The site on this MerR family transcriptional regulator from Desulfovibrionales poses a mixed chemical problem. Aromatic and aliphatic side chains lie among charged residues, across helices, strands and loops, and a 72-residue minibinder has to complement both kinds of surface at once.

The target sequence is: MDLLQDKKDLPSCSRFIVWSEFIELTGTTPERVFELIEIGWLEPVRTAENILLFQQRDVYKLRKLERICMDFEIDTLSGSIIIDLLERVDSLEKRVRMLSSLY

The starting binder sequence is: PSKRERIRELVERVKENPSAGIMEPVREAVEIFEDEPIEVVEEYAKEFGPDSQVVAFFFSAIIEELRARRAQ

A model of the two together, with the target as the first chain:
């Protein structure tokens, strides 16, 4: 429910990207995007008309995925798991640093 | 069969076989909607898409393809 509010109060650094621009910016295919949405890895923003829009962070996330898959010669699903794990590690490291500074 | 029935069949096909490739049904739907205003396609998206990201993606792709063709 409250996630829809983000679309109305967008930060100045964030903008919505239509489907065709997203494909162009990422160099991916519609089928790959569909696969990533189906498994919940990409979570585009939905308009009131139930049309999908992407954000700049989705572009960065997918481009990182493409680079990982290319560099390690692995499939999209495996690469998506690696990216998720790397983001979790980064989040935990930031939390440890923050907690350590409380002393 | 009516446009609505044809679109319903495509939506069900997309929902039943998510891995079968989405762009063939998109191209079929673009032909069905070729003379319709975008607002009509948005009405279909509101009806068929509320509970499915796959269906929302399907209609998003249709609208973008229609816009690209009409800009030519």
């Amino acid at each position: 429910m409250d996630l829809l509010q983000d679309k109305k109060d967008l930060p100045s650094c964030s903008r919505f990207i239509v489907w065709s621009e997203f494909i162009e910016l990422t160099g991916t295919t519609p089928e790959r995007v569909f696969e990533l949405i189906e498994i919940g890895w990409l979570e585009p923003v939905r308009t009131a008309e139930n049309i999908l829009l992407f954000q700049q962070r989705d572009v960065y996330k997918l481009r990182k995925l493409e680079r990982i898959c290319m560099d390690f010669e692995i499939d999209t699903l495996s690469g998506s798991i690696i990216i998720d794990l790397l983001e979790r590690v980064d989040s935990l490291e930031k939390r440890v640093r923050m907690l350590s500074s409380l002393y | 069969p009516s446009k609505r029935e044809r679109i319903r069949e495509l939506v069900e096909r997309v929902k039943e076989n998510p891995s079968a490739g989405i762009m063939e049904p998109v191209r079929e739907a673009v032909e069905i909607f070729e003379d319709e205003p975008i607002e009509v396609v948005e009405e279909y998206a509101k009806e068929f898409g509320p509970d499915s990201q796959v269906v929302a993606f399907f209609f998003s792709a249709i609208i973008e393809e229609l816009r690209a063709r009409r800009a030519q």

All structures and changes in binding described here are computed, not measured. Each variant adds one binder mutation to the running best, which is initially the starting design and changes only when a mutation is carried forward.

The mutation p.Gln53Arg replaces a helix 4 glutamine that rests against target Ile37. If it is applied to the binder, binding is predicted to fall sharply. No reliable bound arrangement emerges, possibly because a positive charge is costly beside this nonpolar side chain.

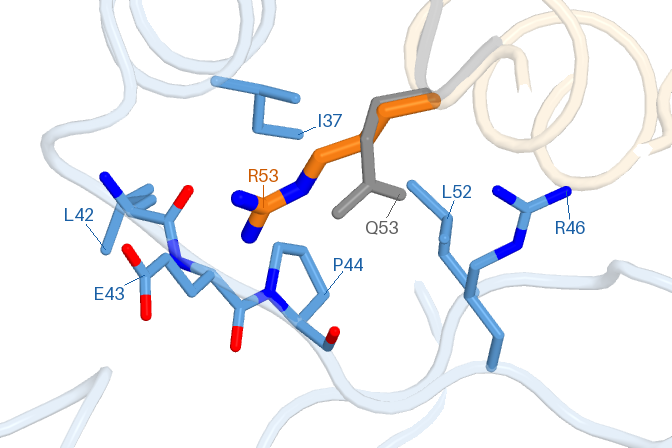
Close-up of p.Gln53Arg on the earlier pose, with the old side chain gray, the new one orange, and target residues including Ile37, Pro44 and Arg46 blue. Only one of the repeated predictions is pictured each time, with dashes for its possible hydrogen bonds; the text goes by what most predictions agree on, which may be fewer bonds.

In the loop before helix 4, p.Pro50Glu replaces a proline whose backbone hydrogen-bonds to target Arg46. The modelled result is an improvement on the running best, and the mutation is carried forward. Glu50 keeps the same bond, so the contacts do not explain the gain; release of proline's backbone constraint is one possibility.

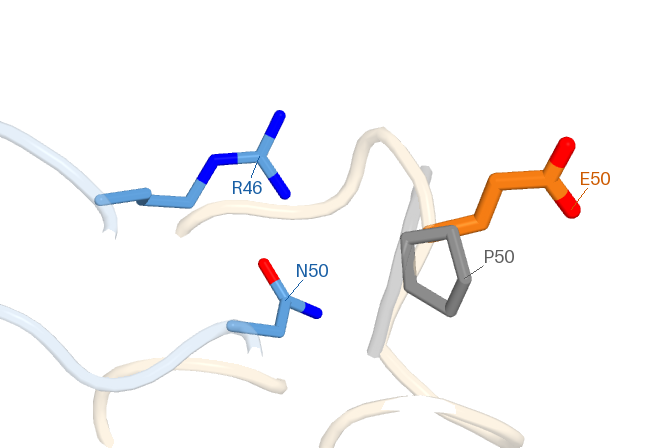
The p.Pro50Glu site with target Arg46 and Asn50.

In helix 3, p.Lys46Trp changes a lysine that lies against target Glu49 and shares a backbone-to-backbone hydrogen bond with it. In predicted binding, the advantage goes to the running best. The variant cannot be placed with confidence, and the rigid indole may suit this acidic neighbor less well than a flexible cation does.

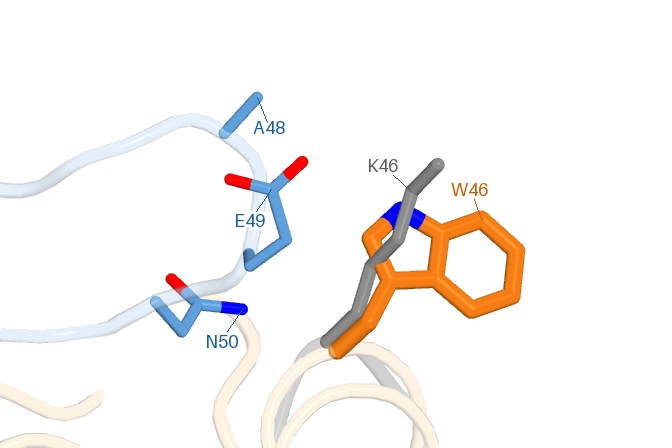
The p.Lys46Trp site with target Ala48, Glu49 and Asn50.

In helix 2, p.Ile22Trp replaces an isoleucine touching target Phe34. Prediction places the variant far below the running best. Its binding geometry is uncertain, perhaps because tryptophan needs more room than this position offers.

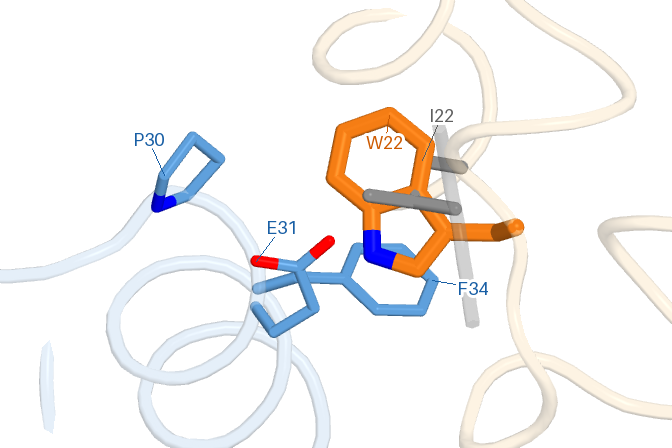
The p.Ile22Trp variant on the earlier pose, with target Pro30, Glu31 and Phe34.

The loop mutation p.Glu50Trp replaces the glutamate whose backbone bonds to target Arg46. Against the target, it is expected to make for a much worse binder. No dependable complex is obtained; a bulky ring may keep the loop from approaching the target strand.

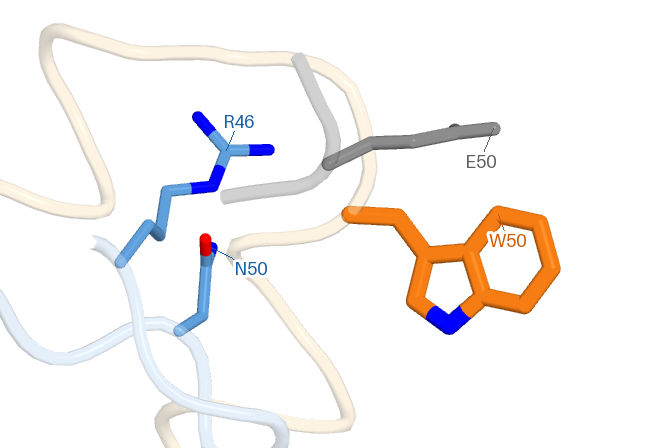
The p.Glu50Trp site with target Arg46 and Asn50.

With p.Gln53Met, helix 4 exchanges a glutamine that now touches target Ile37 and Arg46 and hydrogen-bonds to the backbone of target Pro44. If this change is made, predicted binding stays about flat, and glutamine is retained. Methionine contacts target Ile37, Pro44, Arg46 and Leu52, while binder Ala56 loses contact with target Arg46. Added nonpolar packing may roughly offset the missing hydrogen bond.

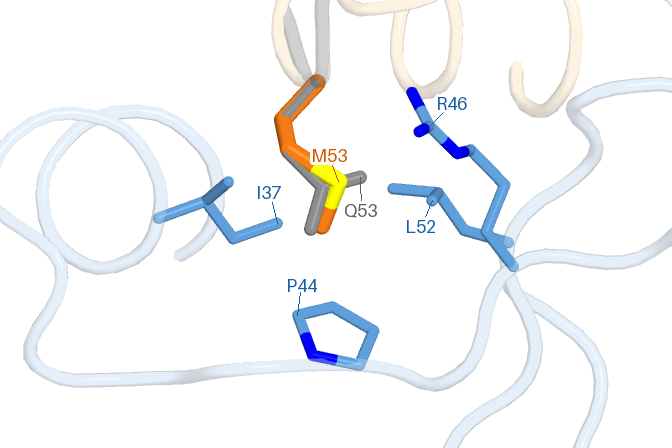
The p.Gln53Met site, with the old binder on the new pose beside target Ile37, Pro44, Arg46 and Leu52.

At the same position, p.Gln53Phe substitutes an aromatic ring for the amide beside target Ile37, Pro44 and Arg46. The computed result is a large regression from the running best. The variant has no trustworthy pose, suggesting that a space able to take flexible methionine cannot take a rigid ring.

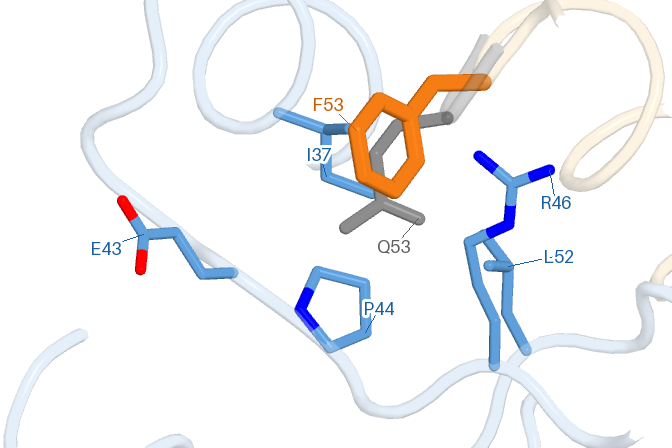
The p.Gln53Phe site with target Ile37, Pro44, Arg46 and Leu52.

Further along helix 4, p.Glu64Leu replaces a glutamate that contacts target Trp19 and Ser20 and hydrogen-bonds to the serine. The predicted advantage lies heavily with the running best. The bound arrangement is unresolved, plausibly because the leucine side chain cannot accept that hydrogen bond.

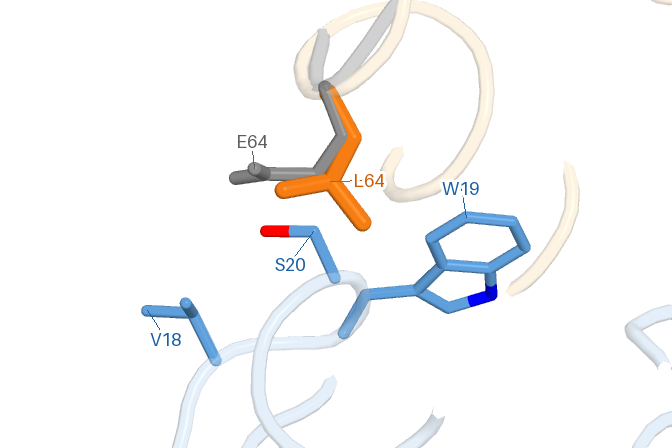
The p.Glu64Leu variant on the earlier pose, with target Val18, Trp19 and Ser20.

The mutation p.Ile22Val shortens the helix 2 side chain that meets target Phe34. Modelling places it about level with the running best, so isoleucine stays. Valine touches target Glu31 and Phe34, and binder Met23 gains contact with target Trp19. Either compact, branched side chain appears adequate.

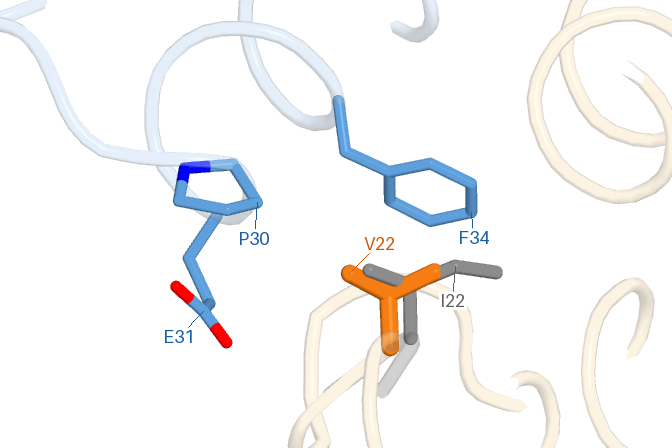
The p.Ile22Val site with target Pro30, Glu31 and Phe34.

In helix 4, p.Glu64Phe replaces the glutamate that adjoins target Trp19 and bonds to target Ser20. It makes for a far worse binder in prediction. No convincing pose is found, and any aromatic contact with the tryptophan seems insufficient to replace the polar interaction.

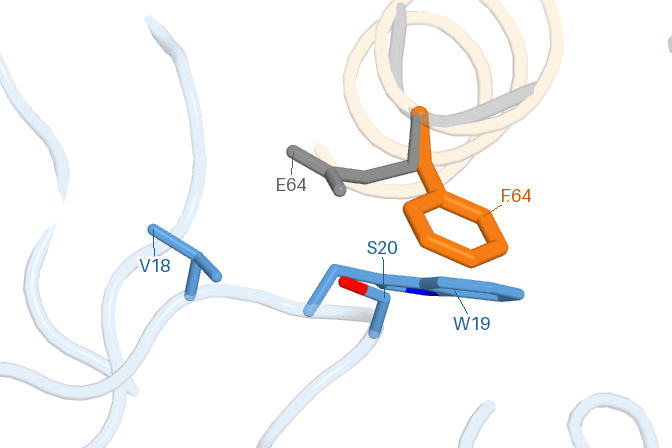
The p.Glu64Phe variant on the earlier pose, with target Val18, Trp19 and Ser20.

At the center of the interface, p.Phe57Leu changes a helix 4 phenylalanine surrounded by target Trp19, Pro30, Val33, Phe34, Ile37 and Leu52. If it is applied, predicted binding rises greatly, and the variant becomes the running best. Leucine gives up target Pro30, keeps the other partners and reaches target Phe54. Binder Gln53 loses its bond to target Pro44, and binder Gln53 and Ala56 both lose their packing against target Arg46. The smaller, branched side chain probably seats well enough in the hydrophobic pocket to outweigh these losses.

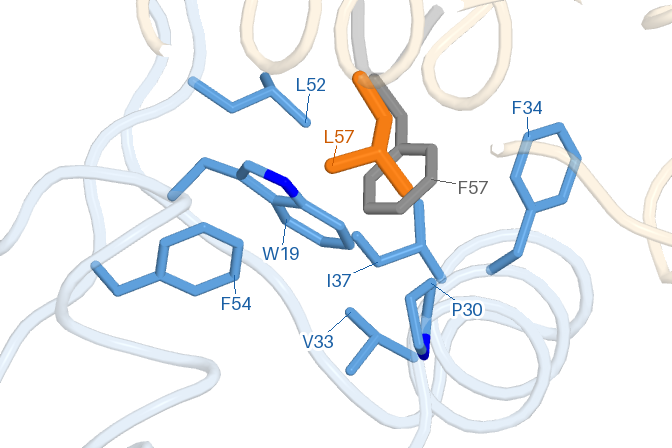
The p.Phe57Leu site with target Trp19, Pro30, Val33, Phe34, Ile37, Leu52 and Phe54.

One helical turn away, p.Ser60Tyr replaces a serine hydrogen-bonded to the backbone of target Leu52. The prediction is a steep regression from the running best. The complex is not reliably defined. Tyrosine also has a hydroxyl, but likely holds it too far out for this close approach to the strand.

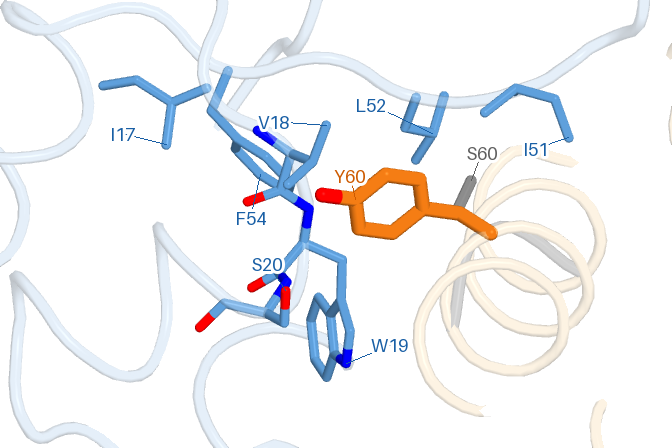
The p.Ser60Tyr variant on the earlier pose, with target Trp19, Ile51, Leu52 and Phe54.

The mutation p.Ser19Asp alters a binder loop serine that only grazes target Glu31, Phe34 and Glu35. The computed comparison favors the running best. Aspartate makes no lasting target contact, and repulsion from the nearby glutamates is a likely cause.

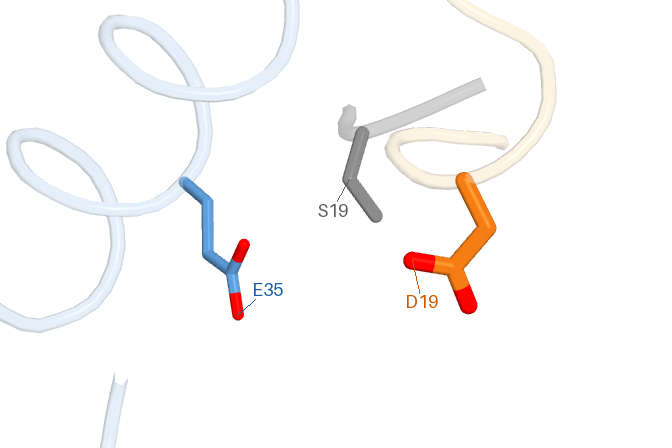
The p.Ser19Asp site with target Glu35.

With p.Glu50Thr, the loop before helix 4 exchanges a glutamate that at this stage only brushes target Arg46 and Asn50. Prediction puts the variant roughly level with the running best, and glutamate is kept. Threonine bonds through its backbone to target Arg46, suggesting that this position does not depend on a negative charge.

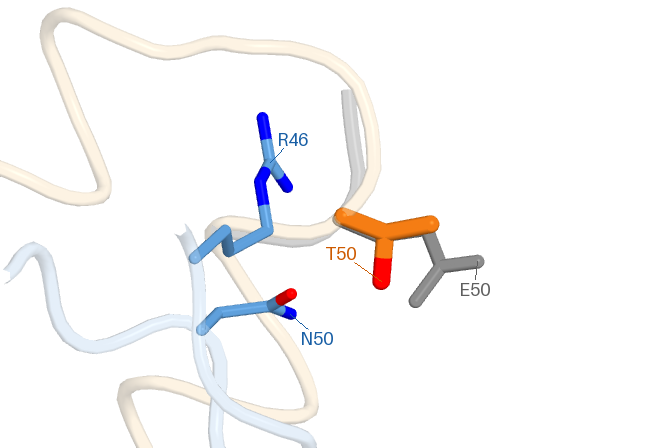
The p.Glu50Thr site with target Arg46 and Asn50.

At the end of helix 3, p.Gly49Asn adds a side chain to a glycine whose backbone hydrogen-bonds to target Arg46. The modelled outcome is a far worse binder. Asparagine touches target Asn50 in place of that bond, and the backbone of binder Lys46 loses its bond to the same asparagine of the target. Glycine may permit a close approach or backbone shape that both bonds need.

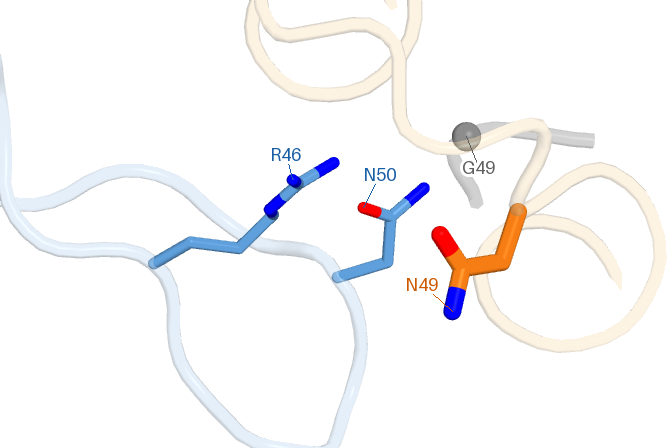
The p.Gly49Asn site with target Arg46 and Asn50.

The mutation p.Glu64Lys reverses the charge of the helix 4 residue that lies against target Val18, Trp19 and Ser20 and bonds to the serine. If it is introduced, binding is expected to drop steeply. No reliable pose results. Together with the leucine and phenylalanine variants, this points to a need for a hydrogen-bond acceptor, which all three side chains lack.

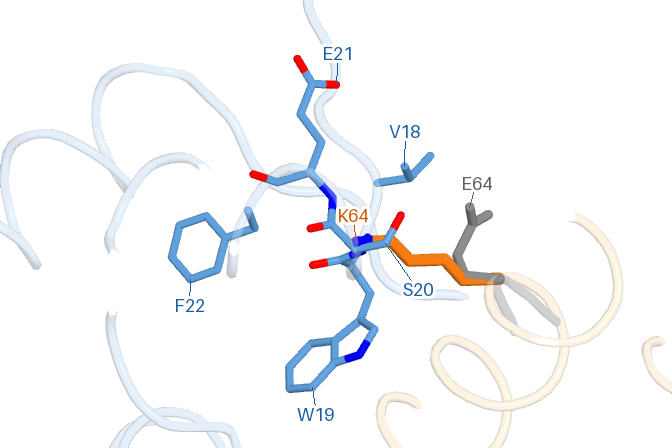
The p.Glu64Lys variant on the earlier pose, with target Val18, Trp19, Ser20 and Glu21.

Early in helix 4, p.Val54Leu lengthens a side chain in contact with target Phe34 and Glu38. The computed result is a regression from the running best. Leucine retains only the contact with target Phe34, so valine's shape may fit better between the two.

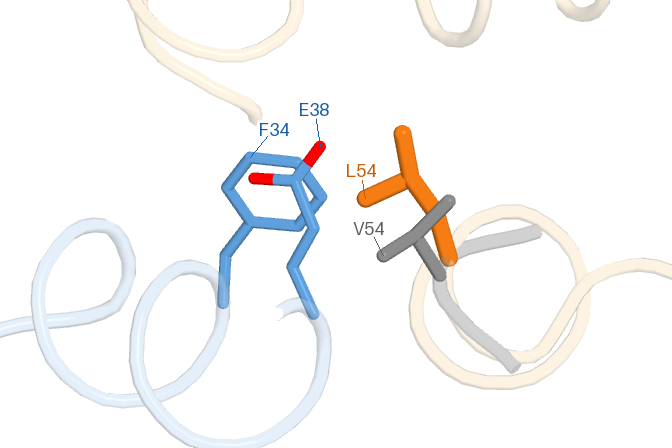
The p.Val54Leu site with target Phe34 and Glu38.

Also in helix 4, p.Ala61Val enlarges an alanine touching target Trp19. In predicted binding, the advantage goes to the variant, which becomes the running best. Valine spans target Trp19 and Phe34, and binder Phe58 also gains contact with target Phe34. The added methyl groups probably fill spare room at the pocket's edge.

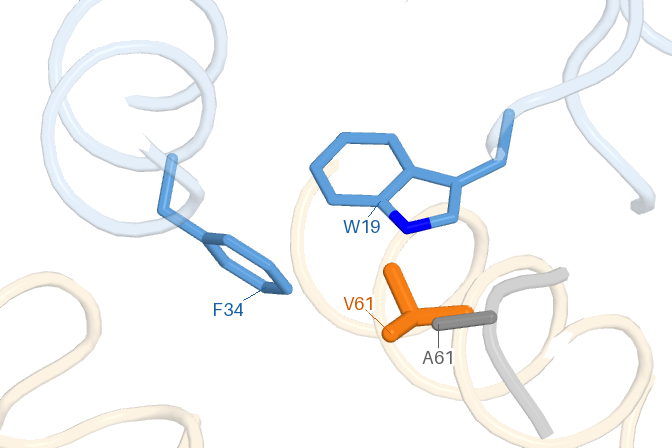
The p.Ala61Val site with target Trp19 and Phe34.

On this background, p.Gln53Arg replaces a helix 4 glutamine that now makes only faint contact with target Ile37, Pro44, Arg46 and Leu52. Modelling places it far below the running best. Arginine finds no stable partner, consistent with a cation being ill suited to nonpolar surroundings near target Arg46.

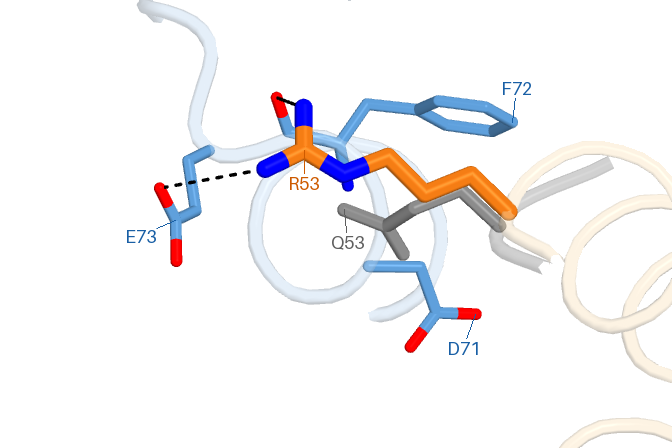
The p.Gln53Arg site, with the old binder on the new pose beside target Asp71, Phe72 and Glu73.

The best design overall combines p.Pro50Glu, p.Phe57Leu and p.Ala61Val. It is predicted to bind far better than the starting design, and its interface is modelled with confidence.

Its sequence is: PSKRERIRELVERVKENPSAGIMEPVREAVEIFEDEPIEVVEEYAKEFGEDSQVVALFFSVIIEELRARRAQ

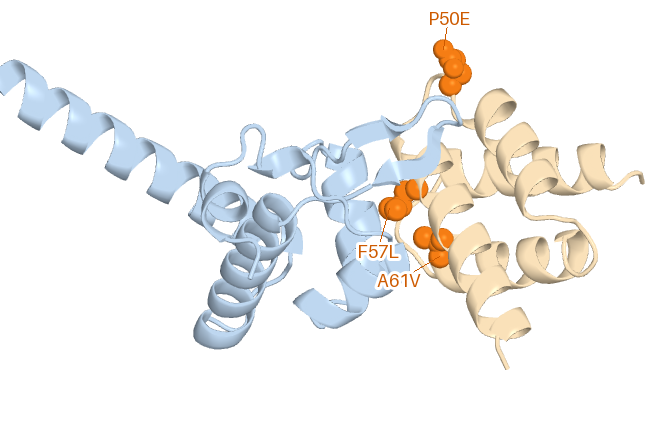
The whole final complex, with the target pale blue, the binder pale orange, and side chains that differ from the start as orange spheres.

The predictions favor a binder whose helix 4 presents well-fitted aliphatic side chains to the hydrophobic patch around target Trp19 and Phe34: leucine at binder position 57 and valines at 54 and 61, supported by isoleucine or valine at 22 in helix 2. Shape appears to matter more than bulk. Around this core they favor keeping the hydrogen bonds from binder Ser60 to the backbone of target Leu52, from binder Glu64 to target Ser20, and from the binder backbone at positions 46, 49 and 50 to target Arg46, Glu49 and Asn50. That binder segment does best, among the residues tried, with lysine at 46, glycine at 49 and glutamate or threonine at 50, while position 53 suits a flexible, neutral glutamine or methionine.

The predictions disfavor large aromatic side chains at binder positions 22, 46, 50, 53, 60 and 64, positive charge at 53 or 64, asparagine at 49, leucine at 54 or 64, and negative charge at 19, where the binder faces an acidic stretch of target helix.